A site built from short polar side chains, exposed backbone and several carboxylates, with a few nonpolar residues among them, is already well served by water. A binder has to make up for the water it displaces. That is the problem posed by these strands and loops of a cupin type-2 domain-containing protein, approached here with a nanobody. All structures and binding outcomes below come from computation, and none has been measured.

Target sequence: MKKVTMSSVPRTKADMSDLGSGGLMTGTQVWRQSILDPADSNNFNFAIVAFDAGSRNKFHKHSGDQILVVTEGTGIVATDDESLTVTEGDVVVIPAGENHWHGAPDSTSMAHITITVKGSQTEQTEA

Starting nanobody: QVQLQESGGGLVQPGGSLRLSCAASGTIIRFDVMGWYRQAPGKERELVASIVGDDITYYAESVEGRFTISRDNVKNTLYLQMNSLKPEDTAMYYCRDEVRDSWGQGTQVTVSS

Predicted starting complex, target first:
């Protein structure tokens, strides 16, 4: 078995699509902490994603379920038809195939744990 | 699609008050994350106040204690009560739905000495 103390893992910058990459993240700046390495689990990916105020991912789908656990601040999780405001301690389940985005409003930052099914594929639906 | 229309701007003396309104219309009307922004001539647009979820509010330091954001879910309207107005508050004021990235056309506020 393996233990990781999340606060000991440094945050690193995610690639932002606004810098010409065409990637998933947009707005100000998004950060990532890789908590589990690929070899640590056959079934799960586990990371922290931190959104500076005014950053988000673009609309996308996963081929497996995704779980978000909000650890800091206040954020938005939106689908085509609805949205949720989420705060520290909230848990959001996003079923496979649901088109969604999540991030931080302009007024505050947000961070969450993300848990996905290992081997899940991501389809971006927003250009 | 959400359509936003601001109103309530105008000319006011320093120390005066105005109440801005933002009427929302469209097939889905829900004020999850709404904000008031302003842009003075030659300046970048700035966030003035926002309401997040049911009751989480943010105010820019320059307006805190003078401005109050509120909403009326029956009328689908967002408000900005602006008290103790200063010449520095002169700007075009915009309403925004952050979830849908929708902006109104703006309403001018002019505080003249």
């Amino acid at each position: 078995m393996k233990k990781v103390t999340m606060s000991s893992v440094p945050r690193t910058k995610a690639d932002m699509s606004d810098l010409g990459s065409g990637g998933l993240m947009t707005g100000t700046q998004v950060w990532r902490q890789s908590i589990l390495d690929p070899a640590d689990s056959n079934n799960f990916n586990f990371a922290i994603v931190a959104f500076d105020a005014g950053s988000r991912n673009k609309f996308h789908k996963h081929s497996g379920d995704q779980i978000l656990v909000v650890t800091e601040g206040t954020g938005i999780v939106a689908t085509d038809d609805e949205s949720l405001t989420v705060t520290e301690g909230d848990v959001v389940v996003i079923p496979a195939g649901e088109n969604h985005w999540h991030g931080a409003p302009d007024s505050t930052s947000m961070a969450h744990i993300t848990i996905t099914v290992k081997g899940s594929q991501t389809e971006q639906t927003e250009a | 699609q959400v359509q936003l229309q601001e109103s309530g701007g105008g000319l006011v003396q320093p120390g005066g008050s105005l109440r801005l309104s933002c009427a929302a219309s469209g097939t889905i009307i829900r004020f999850d994350v709404m904000g008031w922004y302003r842009q003075a001539p030659g300046k970048e647009r700035e966030l003035v106040a926002s309401i997040v979820g049911d009751d989480i509010t943010y105010y820019a330091e320059s307006v805190e204690g003078r401005f109050t954001i509120s909403r009326d879910n029956v009328k689908n309207t967002l408000y900005l009560q602006m008290n103790s107005l200063k010449p520095e508050d002169t700007a075009m004021y915009y309403c925004r739905d952050e979830v849908r990235d929708s902006w109104g056309q703006g309403t001018q506020v002019t505080v003249s000495s």

Numbering runs sequentially along each chain, following no antibody scheme. Target residues are always labelled as such, and all others belong to the binder. In the starting model, which is the first working design, Tyr37, Leu47, Arg96 and Glu98 surround target Asp106, Val33 rests on target Ile76, and Asp32 hydrogen-bonds to target Ser83.

The first variant, with tyrosine in place of Arg30 in CDR1, is predicted to bind more weakly. Arginine only grazes target Ser83, and tyrosine finds no lasting partner, although Ser50 gains a hydrogen bond to target Ser107. Losing a positive charge near an acidic target loop may be the cost.

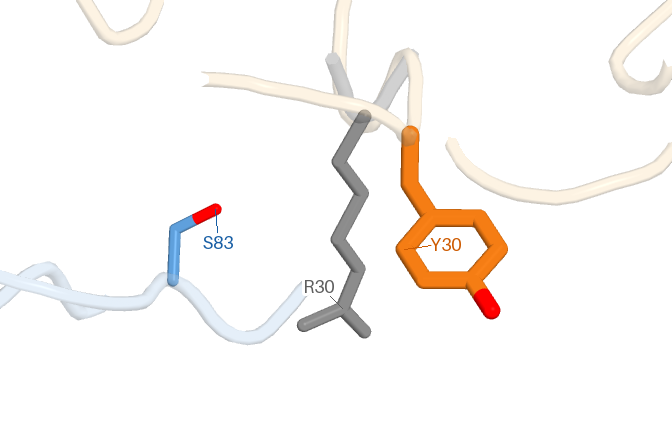
Tyrosine in place of Arg30 near target Ser83, with the old side chain gray, the new one orange and the target blue. These views use one predicted model apiece and draw its polar contacts as dashes; the text counts only contacts that most of the models share.

With methionine in place of Ile28, alanine in place of Arg30, lysine in place of Gly53 and isoleucine in place of Val99, computed binding goes down. Neither new CDR1 residue holds a contact. In CDR2, Lys53 lies against target Thr85 but lacks glycine's backbone hydrogen bond to it, while Ile99 in CDR3 reaches target Ile76 as well as target Ser83. The added packing perhaps fails to repay the lost bond and the removal of Arg30.

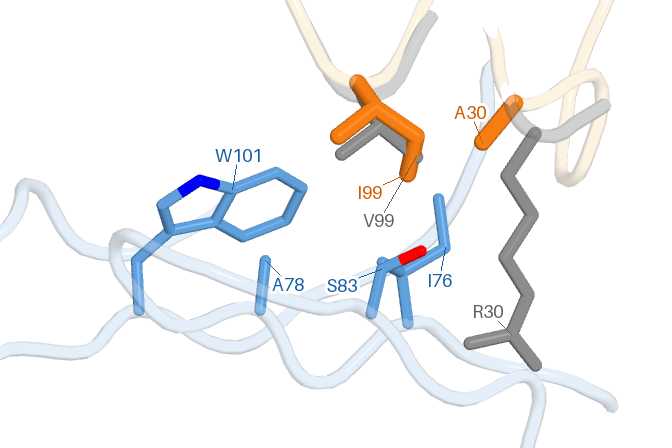
Isoleucine in place of Val99 and alanine in place of Arg30, with target Ile76, Ala78, Ser83 and Trp101.

Histidine in place of Tyr58 in CDR2 is expected to reduce affinity. Both rings sit against target Ser107, so the contacts leave the drop unexplained. The smaller, more polar imidazole may cover this spot less well.

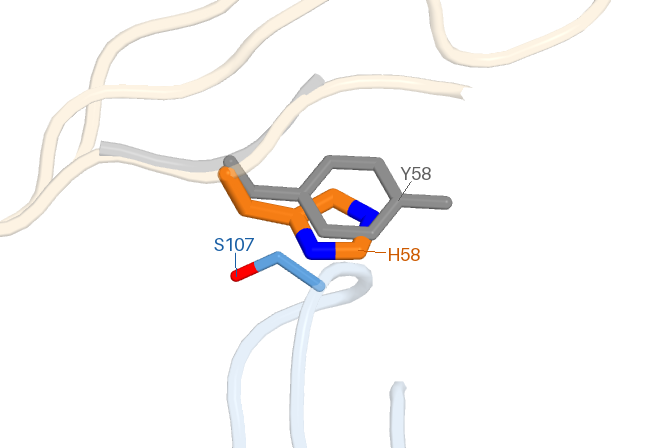
Histidine in place of Tyr58, beside target Ser107.

A variant carrying leucine in place of Val33 in CDR1 and proline in place of Asp54 in CDR2 is predicted to bind more weakly. Leucine stays on target Ile76, and position 54 has no stable contact either way. Tyr37 gains packing against target Asp106 and Val52 a backbone hydrogen bond to target Thr85, but Asp32 and Val99 both let go of target Ser83, which may outweigh those gains.

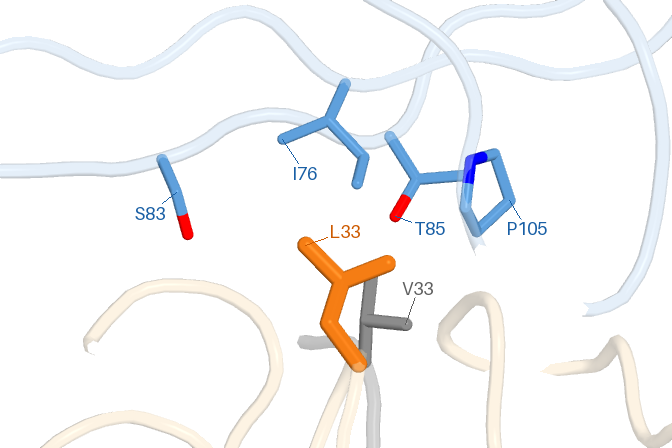
Leucine in place of Val33, with target Ile76, Ser83, Thr85 and Pro105.

Serine in place of Gly53 together with phenylalanine in place of Tyr58 leaves computed binding about level. Position 53 loses its backbone hydrogen bond to target Thr85 as Val52 picks one up. Phenylalanine covers target Ser107 as tyrosine does, suggesting that the six-membered ring matters more than its hydroxyl. The working design is unchanged.

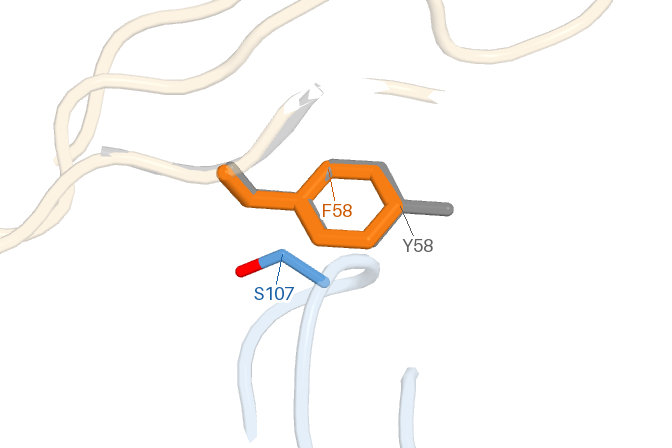
Phenylalanine in place of Tyr58, beside target Ser107.

Computed binding goes down with valine in place of Ile56 in CDR2. The shorter side chain gives up a faint contact with target Thr74, and Asp32 loses its hydrogen bond to target Ser83. New hydrogen bonds, from the Phe31 backbone to target Ser83 and from Arg100 to the backbone of target Thr79, apparently do not compensate.

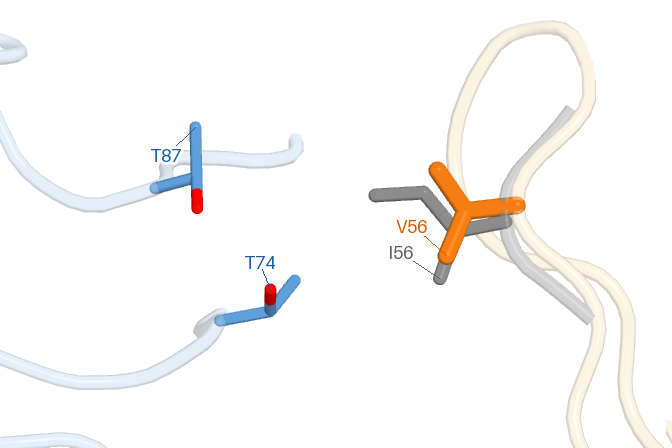
Valine in place of Ile56, near target Thr74 and Thr87.

A variant with isoleucine in place of Phe31, proline in place of Asp54, aspartate in place of Ile56 and serine in place of Arg100 is predicted to bind more tightly. The contacts say little about why. Positions 31 and 100 stay off the target, Pro54 just brushes target Thr85, and Asp56 keeps a marginal touch on target Thr74. Proline might stiffen CDR2 helpfully, but it also appears in an earlier setback, and no single mutation can take the credit. All four enter the working design.

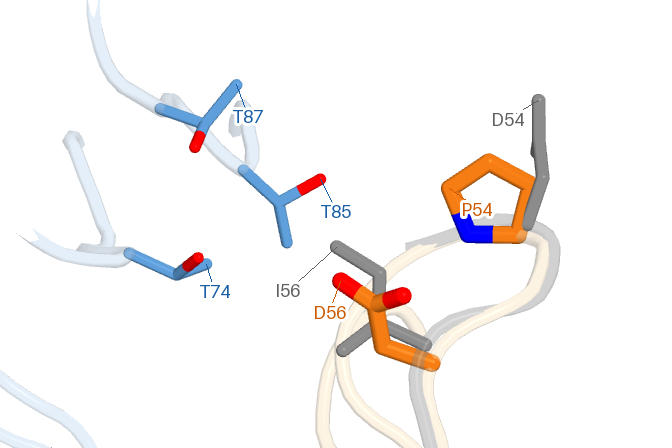
Aspartate in place of Ile56 and proline in place of Asp54, with target Thr74, Thr85 and Thr87.

On this background, leucine in place of Val33 and isoleucine in place of Val52 are expected to reduce affinity sharply. Before, Val33 meets target Ile76 and Val52 meets target Pro105; now each larger side chain touches both. In CDR3, Glu98 comes off target Pro105, and Val99 moves from target Ser83 to target Arg56 and Trp101. Enlarging both residues may crowd one small nonpolar patch, so the extra contacts need not mean a better fit.

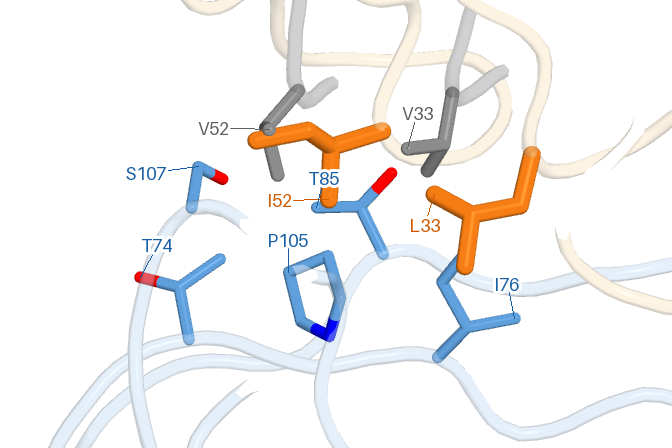
Isoleucine in place of Val52 and leucine in place of Val33, with target Ile76, Thr85 and Pro105.

With asparagine in place of Arg30, glutamate in place of Asp32, histidine in place of Gly53 and leucine in place of Arg96, computed binding falls steeply. The variant cannot be placed reliably, so only the old contacts offer clues. In the working design, Arg30 now hydrogen-bonds to the backbone of target Thr79 and leans on target Glu82, Asp32 bonds to target Ser83, and Arg96 in CDR3 forms a salt bridge with target Asp106. Removing both arginines opposite an acidic surface is a plausible cause.

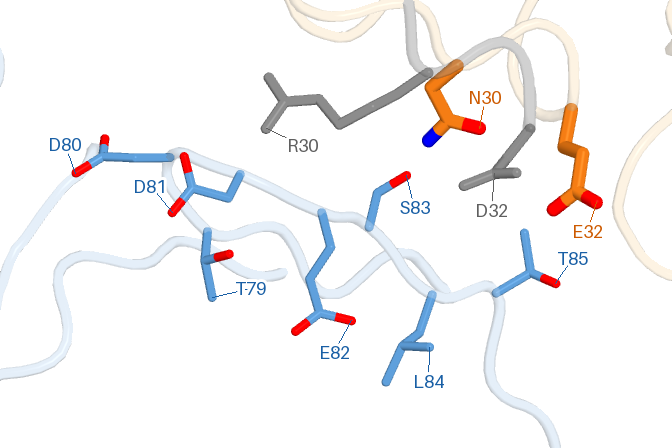
Asparagine in place of Arg30 and glutamate in place of Asp32, laid onto the earlier pose beside target Thr79 through Thr85.

A variant combining histidine in place of Arg30, threonine in place of Ser50, phenylalanine in place of Val52 and serine in place of Arg96 is predicted to bind far more weakly. Its position on the target is uncertain. The same arginines are gone, a bulky ring replaces the valine on target Pro105, and a methyl group is added where Ser50 skims target Ser107. Lost charge and crowding could both contribute.

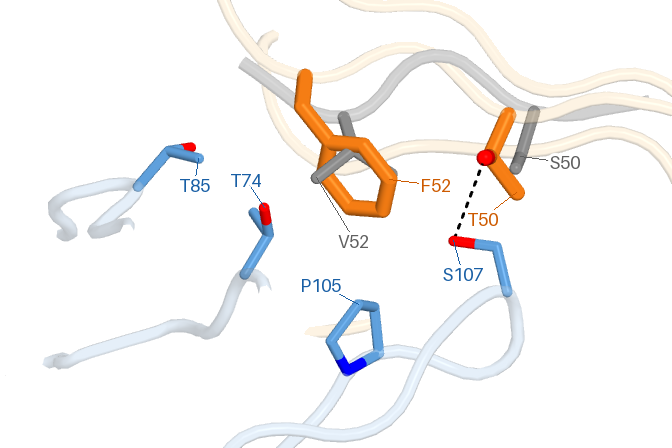
Phenylalanine in place of Val52 and threonine in place of Ser50, with target Thr74, Thr85, Pro105 and Ser107.

Proline in place of Gly53 and valine in place of Pro54 send computed binding far down, leaving no trustworthy model of the complex. The original residues only brush target Thr85, which points to loop shape more than to lost contacts. Glycine allows backbone angles that proline cannot adopt, so moving the proline may distort the CDR2 turn.

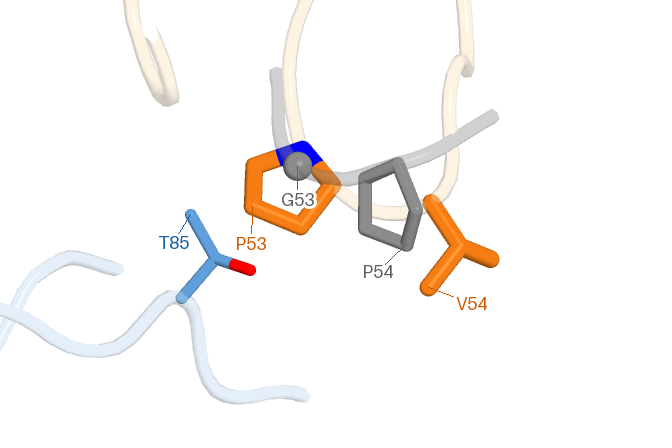
Proline in place of Gly53 and valine in place of Pro54, laid onto the earlier pose near target Thr85.

Valine in place of Ile28 with serine in place of Glu98 is expected to reduce affinity greatly, and no dependable bound arrangement emerges. Ile28 is barely within reach of target Asp80 and Asp81. Glu98, however, lies against target Pro105 and Asp106 and hydrogen-bonds to the latter's backbone. Its carboxylate looks awkward so near another, yet these contacts may be worth more than the repulsion costs.

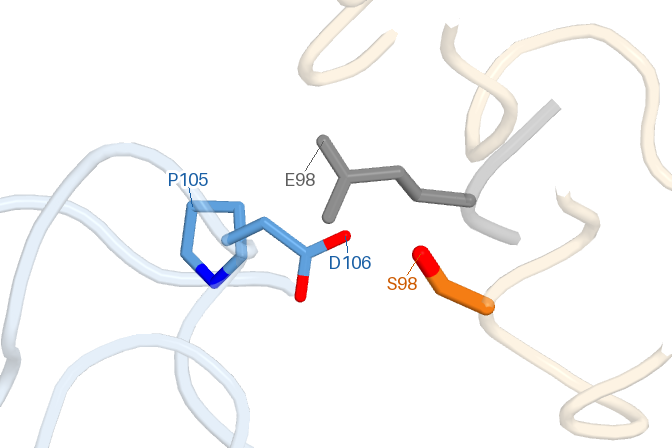
Serine in place of Glu98, with target Pro105 and Asp106.

With histidine in place of Asp32, threonine in place of Val33, leucine in place of Gly53 and aspartate in place of Glu98, the nanobody is predicted to bind far more weakly. Its new contacts cannot be read with confidence. The mutations alter the hydrogen-bond partner of target Ser83, put a hydroxyl where valine meets target Ile76, and remove the flexible glycine. Aspartate also keeps the negative charge at 98 while possibly falling short of the target backbone.

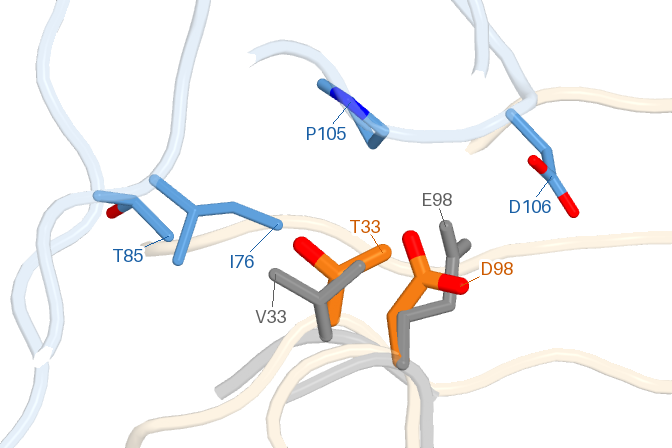
Aspartate in place of Glu98 and threonine in place of Val33, laid onto the earlier pose with target Ile76, Pro105 and Asp106.

With lysine in place of Ile29 and leucine in place of Val33, computed binding goes up by a large margin. Ile29 has no regular partner, whereas Lys29 forms a salt bridge with target Asp80. Leu33 extends from target Ile76 to target Pro105. Val52 adds packing on target Ile76 and a backbone hydrogen bond to target Thr85, and Pro54 settles on target Ser83, while Glu98 leaves target Pro105 and Val99 leaves target Ser83. Since Leu33 also features in two setbacks, the salt bridge is an attractive explanation, but lysine is not tested alone, and leucine's value may depend on its neighbours. Both mutations join the working design.

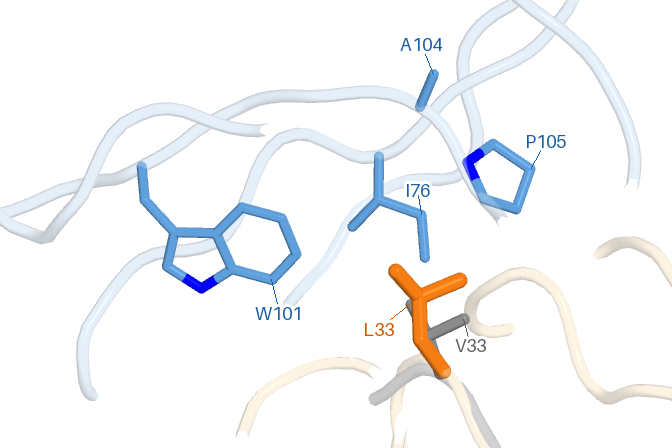
Leucine in place of Val33, with the old binder laid onto the new pose, near target Ile76, Trp101, Ala104 and Pro105.

Asparagine in place of Asp101 in CDR3 is expected to enhance affinity. Either residue only grazes target Leu19, so direct contacts do not account for the gain. The amide keeps roughly the same shape while shedding a negative charge, which may ease repulsion from the acidic target. Asn101 is carried forward.

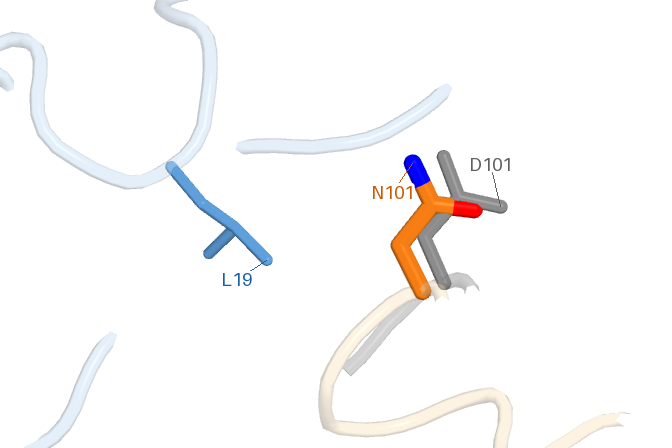
Asparagine in place of Asp101, near target Leu19.

A variant with glutamate in place of Asp32, threonine in place of Ser50, arginine in place of Tyr58 and alanine in place of Asn101 is predicted to bind much more weakly, and its placement is unresolved. Ser50 and Asn101 make only glancing contacts. Lengthening the side chain that bonds to target Ser83 and removing the ring from target Ser107 are therefore reasonable suspects, though the effects cannot be separated.

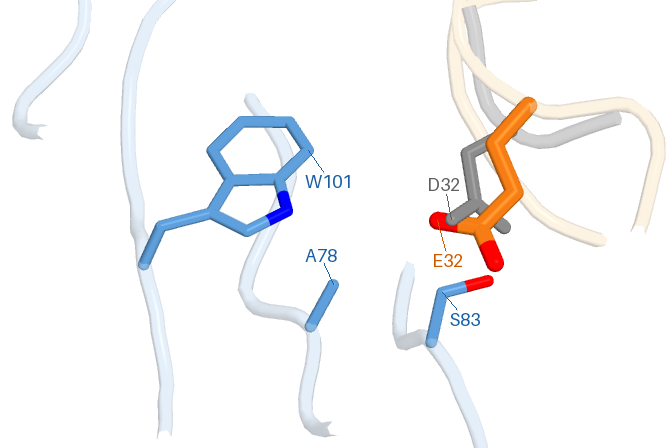
Glutamate in place of Asp32, laid onto the earlier pose with target Ala78, Ser83 and Trp101.

The best design overall carries Lys29, Ile31, Leu33, Pro54, Asp56, Ser100 and Asn101. It is predicted to bind far more tightly than the starting nanobody, with a confidently modelled interface.

Final sequence: QVQLQESGGGLVQPGGSLRLSCAASGTIKRIDLMGWYRQAPGKERELVASIVGPDDTYYAESVEGRFTISRDNVKNTLYLQMNSLKPEDTAMYYCRDEVSNSWGQGTQVTVSS

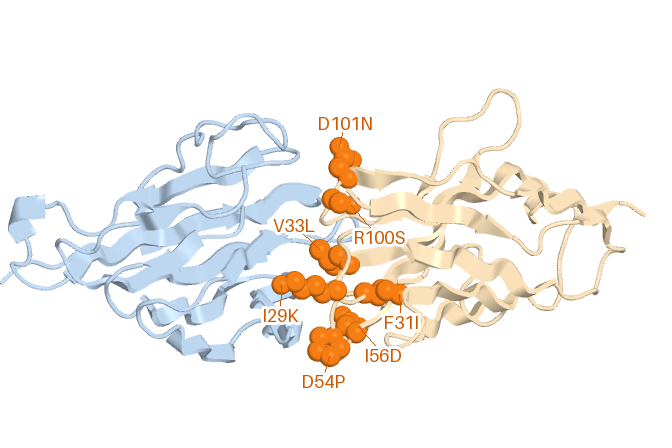
The whole final complex, with the target pale blue, the binder pale orange and side chains that differ from the start as orange spheres.

The predictions favor a binder that meets this target's acidic loops with positive charge: Lys29 at target Asp80, Arg30 along the backbone of target Thr79, Asp80 and Glu82, and Arg96 at target Asp106. Tyr37, Leu47 and Glu98 complete the setting around that aspartate, a six-membered aromatic ring at 58 covers target Ser107, and the short Asp32 bonds to target Ser83. Modest aliphatic side chains suit the nonpolar spots, with Leu33 and Val52 sharing target Ile76 and Pro105 and Val99 resting on target Trp101. Around the Gly53–Pro54 turn, Val52 and Asp55 make backbone hydrogen bonds to target Thr85.

The predictions argue against removing Arg30 or Arg96, shortening Glu98, enlarging 33 and 52 together, or putting proline or a bulky residue at 53, though most of this evidence comes from combined mutations. They favor dropping a negative charge where it makes almost no contact, as at 101, while keeping acidic side chains that hydrogen-bond to the target.